# Antibody mutations against a putative HTH-domain transcription regulator from Oscillatoriophycideae

Target sequence: MMSGLKTPSNYYLELVTSFPPRPITNEEELIANQNRINFILDKGLLNEDEKDYLRVFGMLVYEYEEKHKPMPKLEGVDLLKAVMEE

Starting antibody Fv, with heavy chain (HC) and light chain (LC) each numbered sequentially: VH: QVQLVQSGAEVKKPGASVKVSCKVSGYNLFALIVHWVRQAPGKGLEWMGGFPSVFDSAIYAQKFQGRVTMTEDTSTDTAYMELSSLRSEDTAVYYCATSDHFISGSPVLDPWGRGTLVTVSS VL: QSALTQPPSASGSPGQSVTISCTGTSSDVGAYGYFSWYQQHPGKAPKLMIYENSKRPSGVPDRFSGSKSGNTASLTVSGLQAEDEADYYCSSRGSPAVTAVFGTGTKVTVL

Every structure and binding effect described here is a computational prediction, not a measurement.

## HC Y to H at position 27, HC F to L at position 55

Would you call this mutant a stronger or weaker binder than the starting design?

Prediction: Weaker, so the starting design remains the running best. HC H27 loses a faint contact with target L41. The smaller HC L55 still meets target G58 and Y62 but misses M59. HC H101 and F102 also lose their hydrogen bonds to the target, although HC F102 gains contact with target V61.

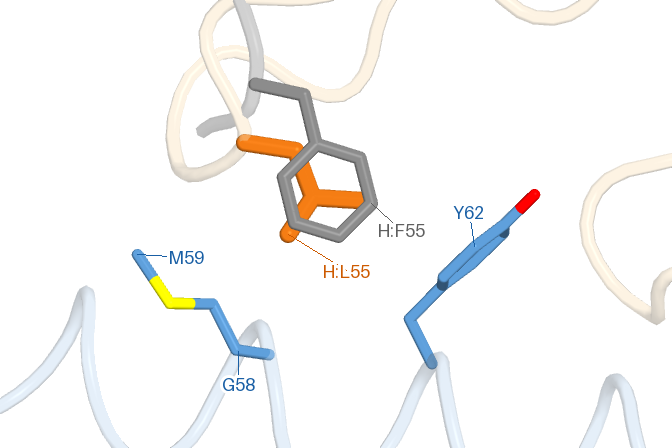
HC F to L at position 55 beside target G58, M59 and Y62, with the old side chain gray, the new one orange and target residues blue. Only one of the repeated predictions is pictured each time, with dashes for its possible hydrogen bonds; some don't hold up in repeat predictions, and the text doesn't count them.

## HC F to W at position 102, LC R to D at position 93

How would you characterise the effect on binding?

Prediction: Unfavourable; binding suffers, and the complex cannot be modelled reliably. In the running best, HC F102 rests against target I37, L41 and G58, where tryptophan may be too bulky. LC R93 forms a salt bridge with target E65, which aspartate would probably repel.

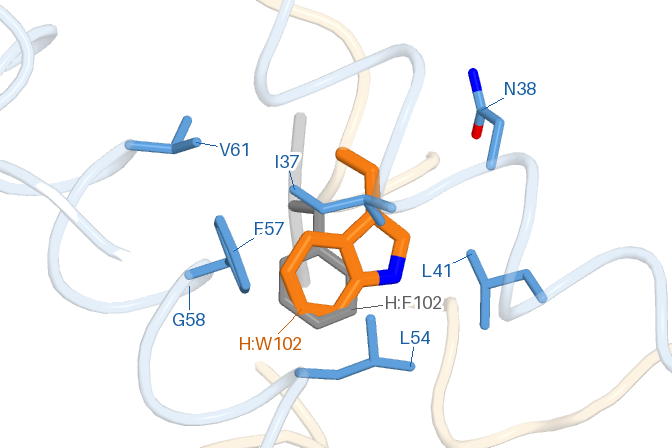
HC F to W at position 102 near target I37, L41 and G58.

## HC F to W at position 30, LC R to W at position 93

With these mutations, would binding get stronger?

Prediction: No, it would weaken, and the binder's placement becomes uncertain. HC F30 lies against target L54 and the side chains of K51 and R55, contacts another aromatic might keep. LC W93, however, has no charge to pair with target E65, a plausible cost.

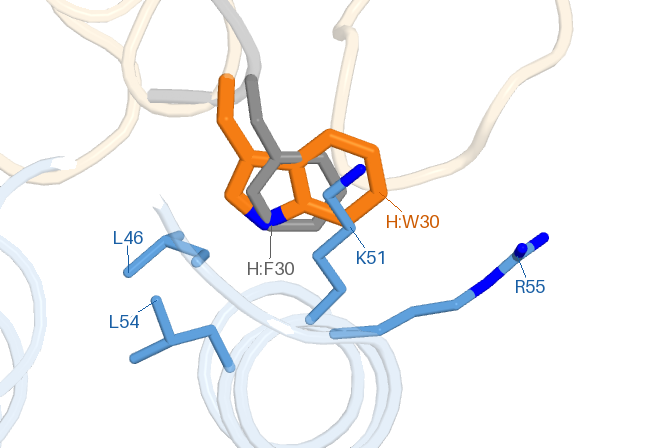
HC F to W at position 30 near target K51, L54 and R55.

## HC F to H at position 30, HC S to H at position 106

What do these mutations do to the interaction?

Prediction: They loosen it greatly, leaving no dependable binding arrangement. Histidine is smaller and more polar than HC F30 and may suit the patch around target L54 poorly. HC S106 has no lasting target contact to lose, so any effect there is unexplained.

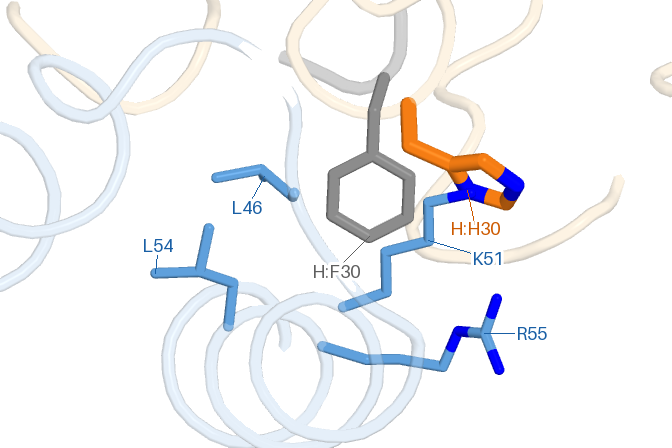
HC F to H at position 30 near target L46, K51, L54 and R55.

## HC F to Y at position 102, HC S to N at position 104

Does this pair make a better binder?

Prediction: No, a much worse one, whose position on the target is unresolved. Tyrosine adds a hydroxyl where HC F102 meets nonpolar target I37 and L41, and burying it could be costly. Asparagine might also crowd target L30, which HC S104 contacts.

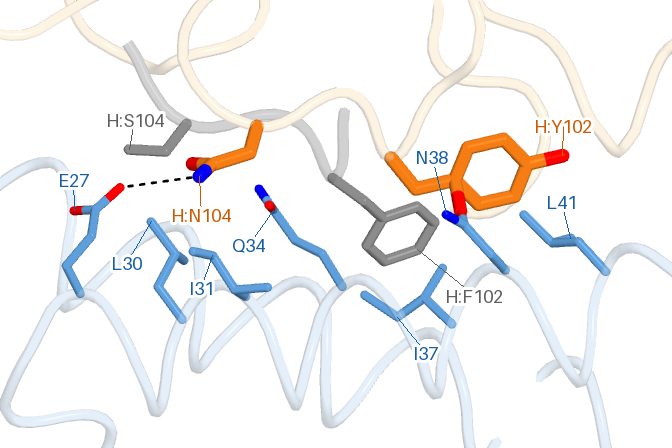
HC F to Y at position 102 and S to N at position 104 near target L30, Q34, I37 and L41.

## HC H to F at position 101, LC P to R at position 96

Would this mutant be preferred over the running best?

Prediction: Yes, it binds better and becomes the running best. LC P96 only grazes target Y62 and E66, whereas LC R96 hydrogen-bonds to the first and forms a salt bridge with the second. LC A97 and V98 also settle against target Y62. HC F101 still covers target G58 but gives up histidine's hydrogen bond to its backbone. The new contacts plausibly outweigh that loss, though neither mutation is tested alone.

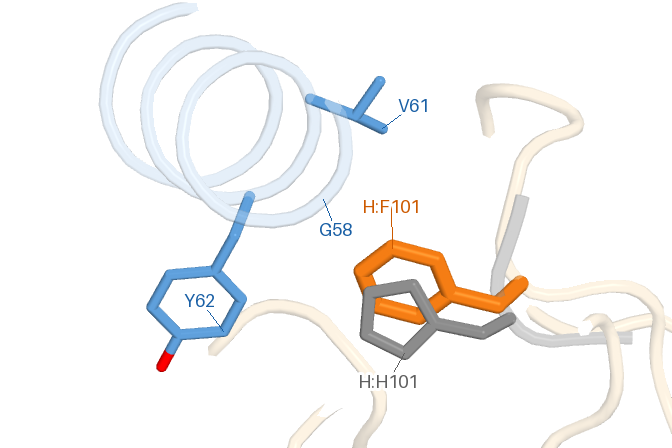
HC H to F at position 101 beside target G58, V61 and Y62.

## HC F to L at position 101, HC I to S at position 103

Is the result a stronger or weaker binder?

Prediction: Weaker, so both mutations are dropped. HC L101 leaves target G58 and only brushes V61. Glycine exposes a flat stretch of helix, which a ring may cover better than a branched side chain. HC S103, like the isoleucine it replaces, makes only marginal contacts.

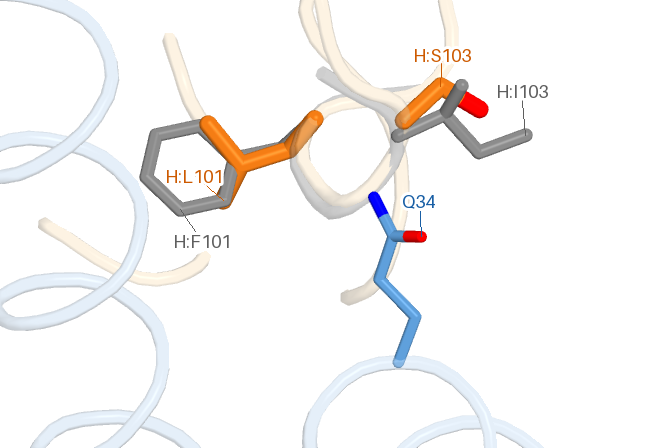
HC F to L at position 101 and I to S at position 103 near target Q34, with the old binder overlaid on the new pose.

## HC V to F at position 54, LC Y to Q at position 32

How would you describe this pair's effect on binding?

Prediction: Unfavourable; binding suffers. HC F54 keeps contact with target R55 and adds G58, but the backbone hydrogen bond from HC V54 to target R55 disappears. LC Q32 meets target P70, whereas tyrosine rests on P72. Either loss could matter.

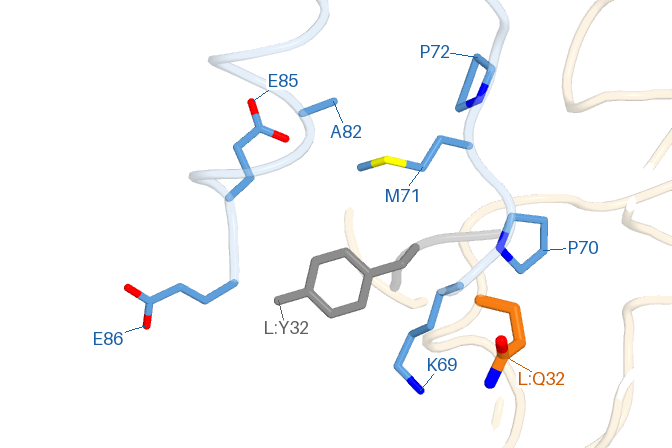
LC Y to Q at position 32 near target P70, M71 and P72.

## HC F to W at position 30, HC F to W at position 55

If the binder carried both tryptophans, would binding strengthen?

Prediction: No, it would weaken instead. HC W30 preserves the contacts with target L46, K51, L54 and R55, but HC W55 loses hold of target G58, M59 and Y62, suggesting a poor fit for the larger ring. The binder shifts: HC S104 gains contact with target E65, while LC R93 loses its hydrogen bond to that residue's backbone and LC R96 its salt bridge with target E66.

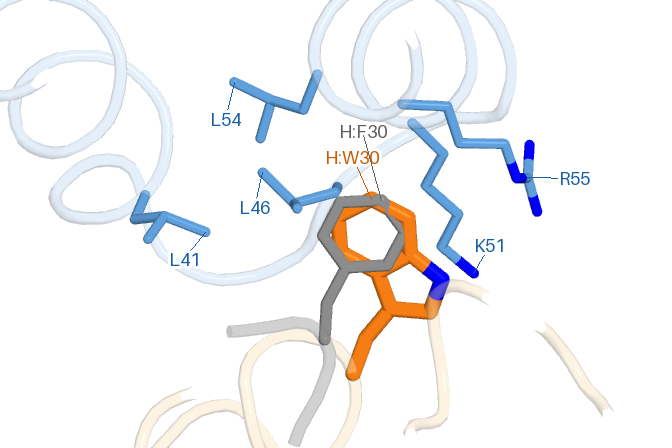
HC F to W at position 30 among target L46, K51, L54 and R55.

## HC F to W at position 30, LC D to W at position 28

What happens to the interaction with the target?

Prediction: It loosens sharply. The binder moves, and HC W30 keeps target K51, L54 and R55 but loses L46. LC W28 skims target M71, where aspartate has no stable contact. These modest changes do not explain so large a decline.

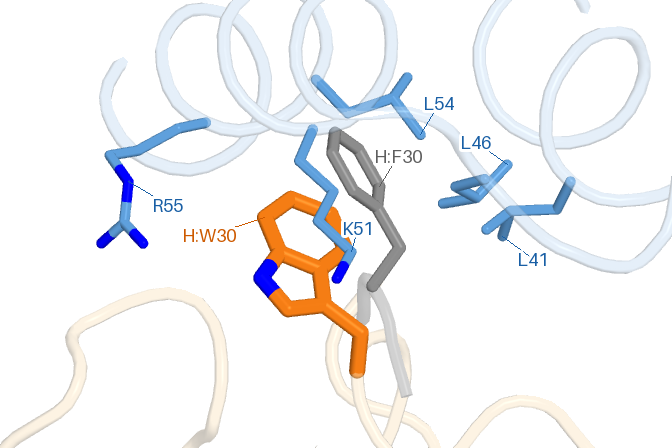
HC F to W at position 30 near target L41, L46 and L54.

## HC F to P at position 101, LC Y to F at position 32

Is this mutant a better binder?

Prediction: No, a far worse one, and it sits differently on the target. HC P101 abandons target G58 and scarcely reaches V61; proline may also distort the CDR-H3 loop. LC F32 trades target P72 for K69 and P70.

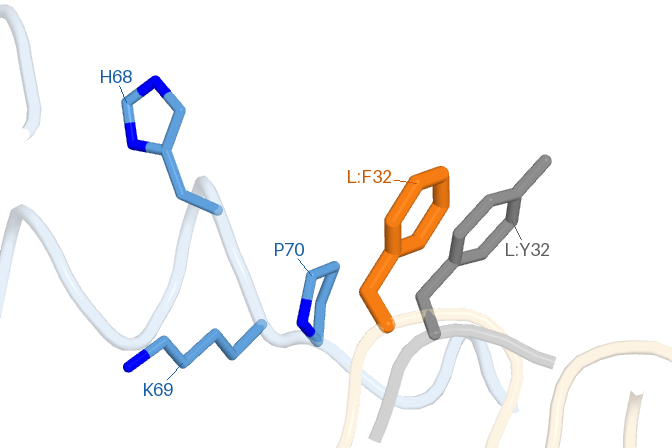
LC Y to F at position 32 near target H68, K69 and P70, with the old binder overlaid on the new pose.

## HC I to L at position 103, LC Y to L at position 34

Would you choose this mutant over the running best?

Prediction: Yes, it binds better, and both mutations carry forward. LC L34 gives up tyrosine's hydrogen bond to the target M71 backbone but nestles against target P70, M71 and P72, a nonpolar stretch that plausibly suits leucine. HC L103 retains a light contact with target Q34 and adds similar ones with E65 and K73. The binder also repositions, so the gain cannot be assigned to one side chain.

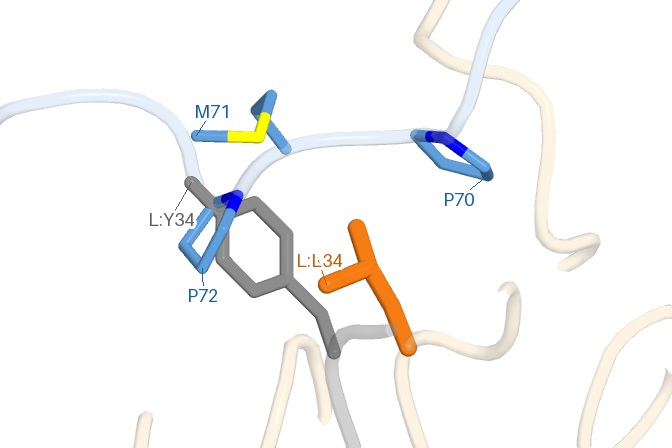
LC Y to L at position 34 beside target P70, M71 and P72.

## HC N to L at position 28, LC G to S at position 33

Would you call the result a stronger or weaker binder?

Prediction: Stronger, making it the new running best. HC N28 hardly reaches target G44 and L46, while the nonpolar HC L28 lies against both. LC S33 hydrogen-bonds to the target P70 backbone, where glycine has no lasting contact, and HC F102 gains target L54. Both mutations may contribute.

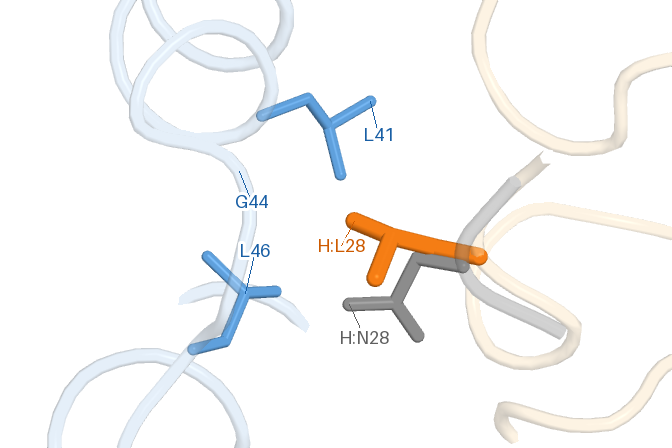
HC N to L at position 28 beside target L41, G44 and L46.

## HC D to N at position 100, HC F to G at position 102

How would you characterise the change in binding?

Prediction: Very unfavourable, so neither mutation stays. Glycine removes the ring that meets target I37, L54 and G58, probably leaving a gap, and the backbone hydrogen bond to target Q34 goes too. HC N100 loses faint contacts with target L79, L80 and K81. As the binder shifts, HC L103 loses its packing against target Q34 and N38, and LC L34 slips off target P70.

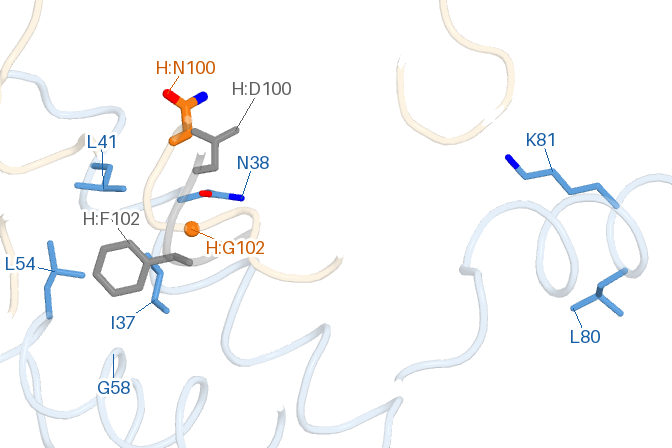
HC F to G at position 102 and D to N at position 100 near target I37, L54, G58 and K81.

## HC F to K at position 30, HC L to F at position 32

Would these mutations strengthen binding?

Prediction: No, it would weaken greatly, with no trustworthy model of the complex. Lysine puts a positive charge where HC F30 meets target K51 and R55, which probably repel it. HC L32 contacts target K81, and a bulkier phenylalanine may not fit there.

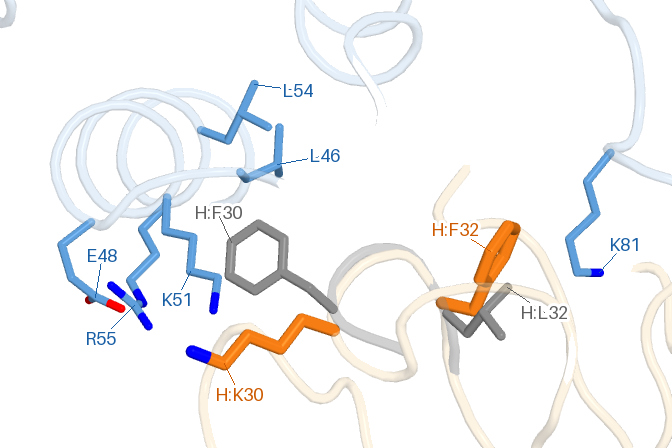
HC F to K at position 30 and L to F at position 32 near target K51, R55 and K81, with the mutant overlaid on the earlier pose.

## The best design and what the target wants

The best design adds HC L28, F101 and L103 and LC S33, L34 and R96 to the starting antibody. It is predicted to bind far better, with a confidently modelled interface.

Final sequence: VH: QVQLVQSGAEVKKPGASVKVSCKVSGYLLFALIVHWVRQAPGKGLEWMGGFPSVFDSAIYAQKFQGRVTMTEDTSTDTAYMELSSLRSEDTAVYYCATSDFFLSGSPVLDPWGRGTLVTVSS VL: QSALTQPPSASGSPGQSVTISCTGTSSDVGAYSLFSWYQQHPGKAPKLMIYENSKRPSGVPDRFSGSKSGNTASLTVSGLQAEDEADYYCSSRGSRAVTAVFGTGTKVTVL

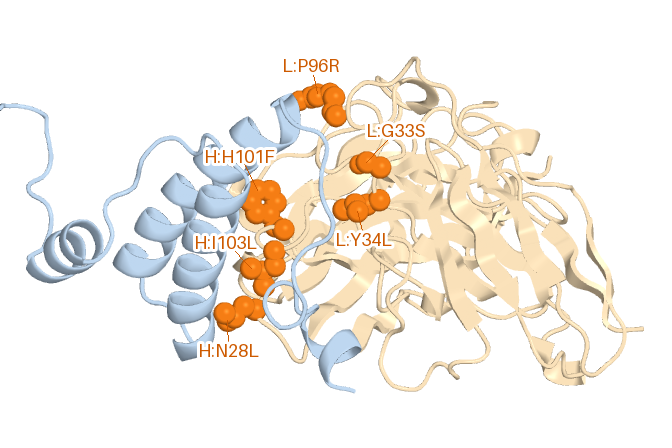
The final complex, with the target pale blue, the binder pale orange and side chains differing from the start as orange spheres.

Because mutations come in pairs, preferences at single positions are inferences. The predictions favor phenylalanine at four HC positions along the target helices: F30 against target L46, K51, L54 and R55; F55 against G58, M59 and Y62; F101 against G58 and Y62; and F102 against I37, L54 and G58. Leucines extend that surface, with HC L28 on target G44 and L46, HC L103 on target Q34 and N38, and LC L34 on target P70 through P72.

For polar contacts, the predictions favor arginine at LC positions 93 and 96, facing target E65 and E66, and serine at LC position 33, bonding to the target P70 backbone. The unchanged LC K55 adds a salt bridge with target D78.

They argue against removing either arginine's charge, placing a positive charge at HC position 30, or exchanging the four phenylalanines for larger, smaller or more polar side chains.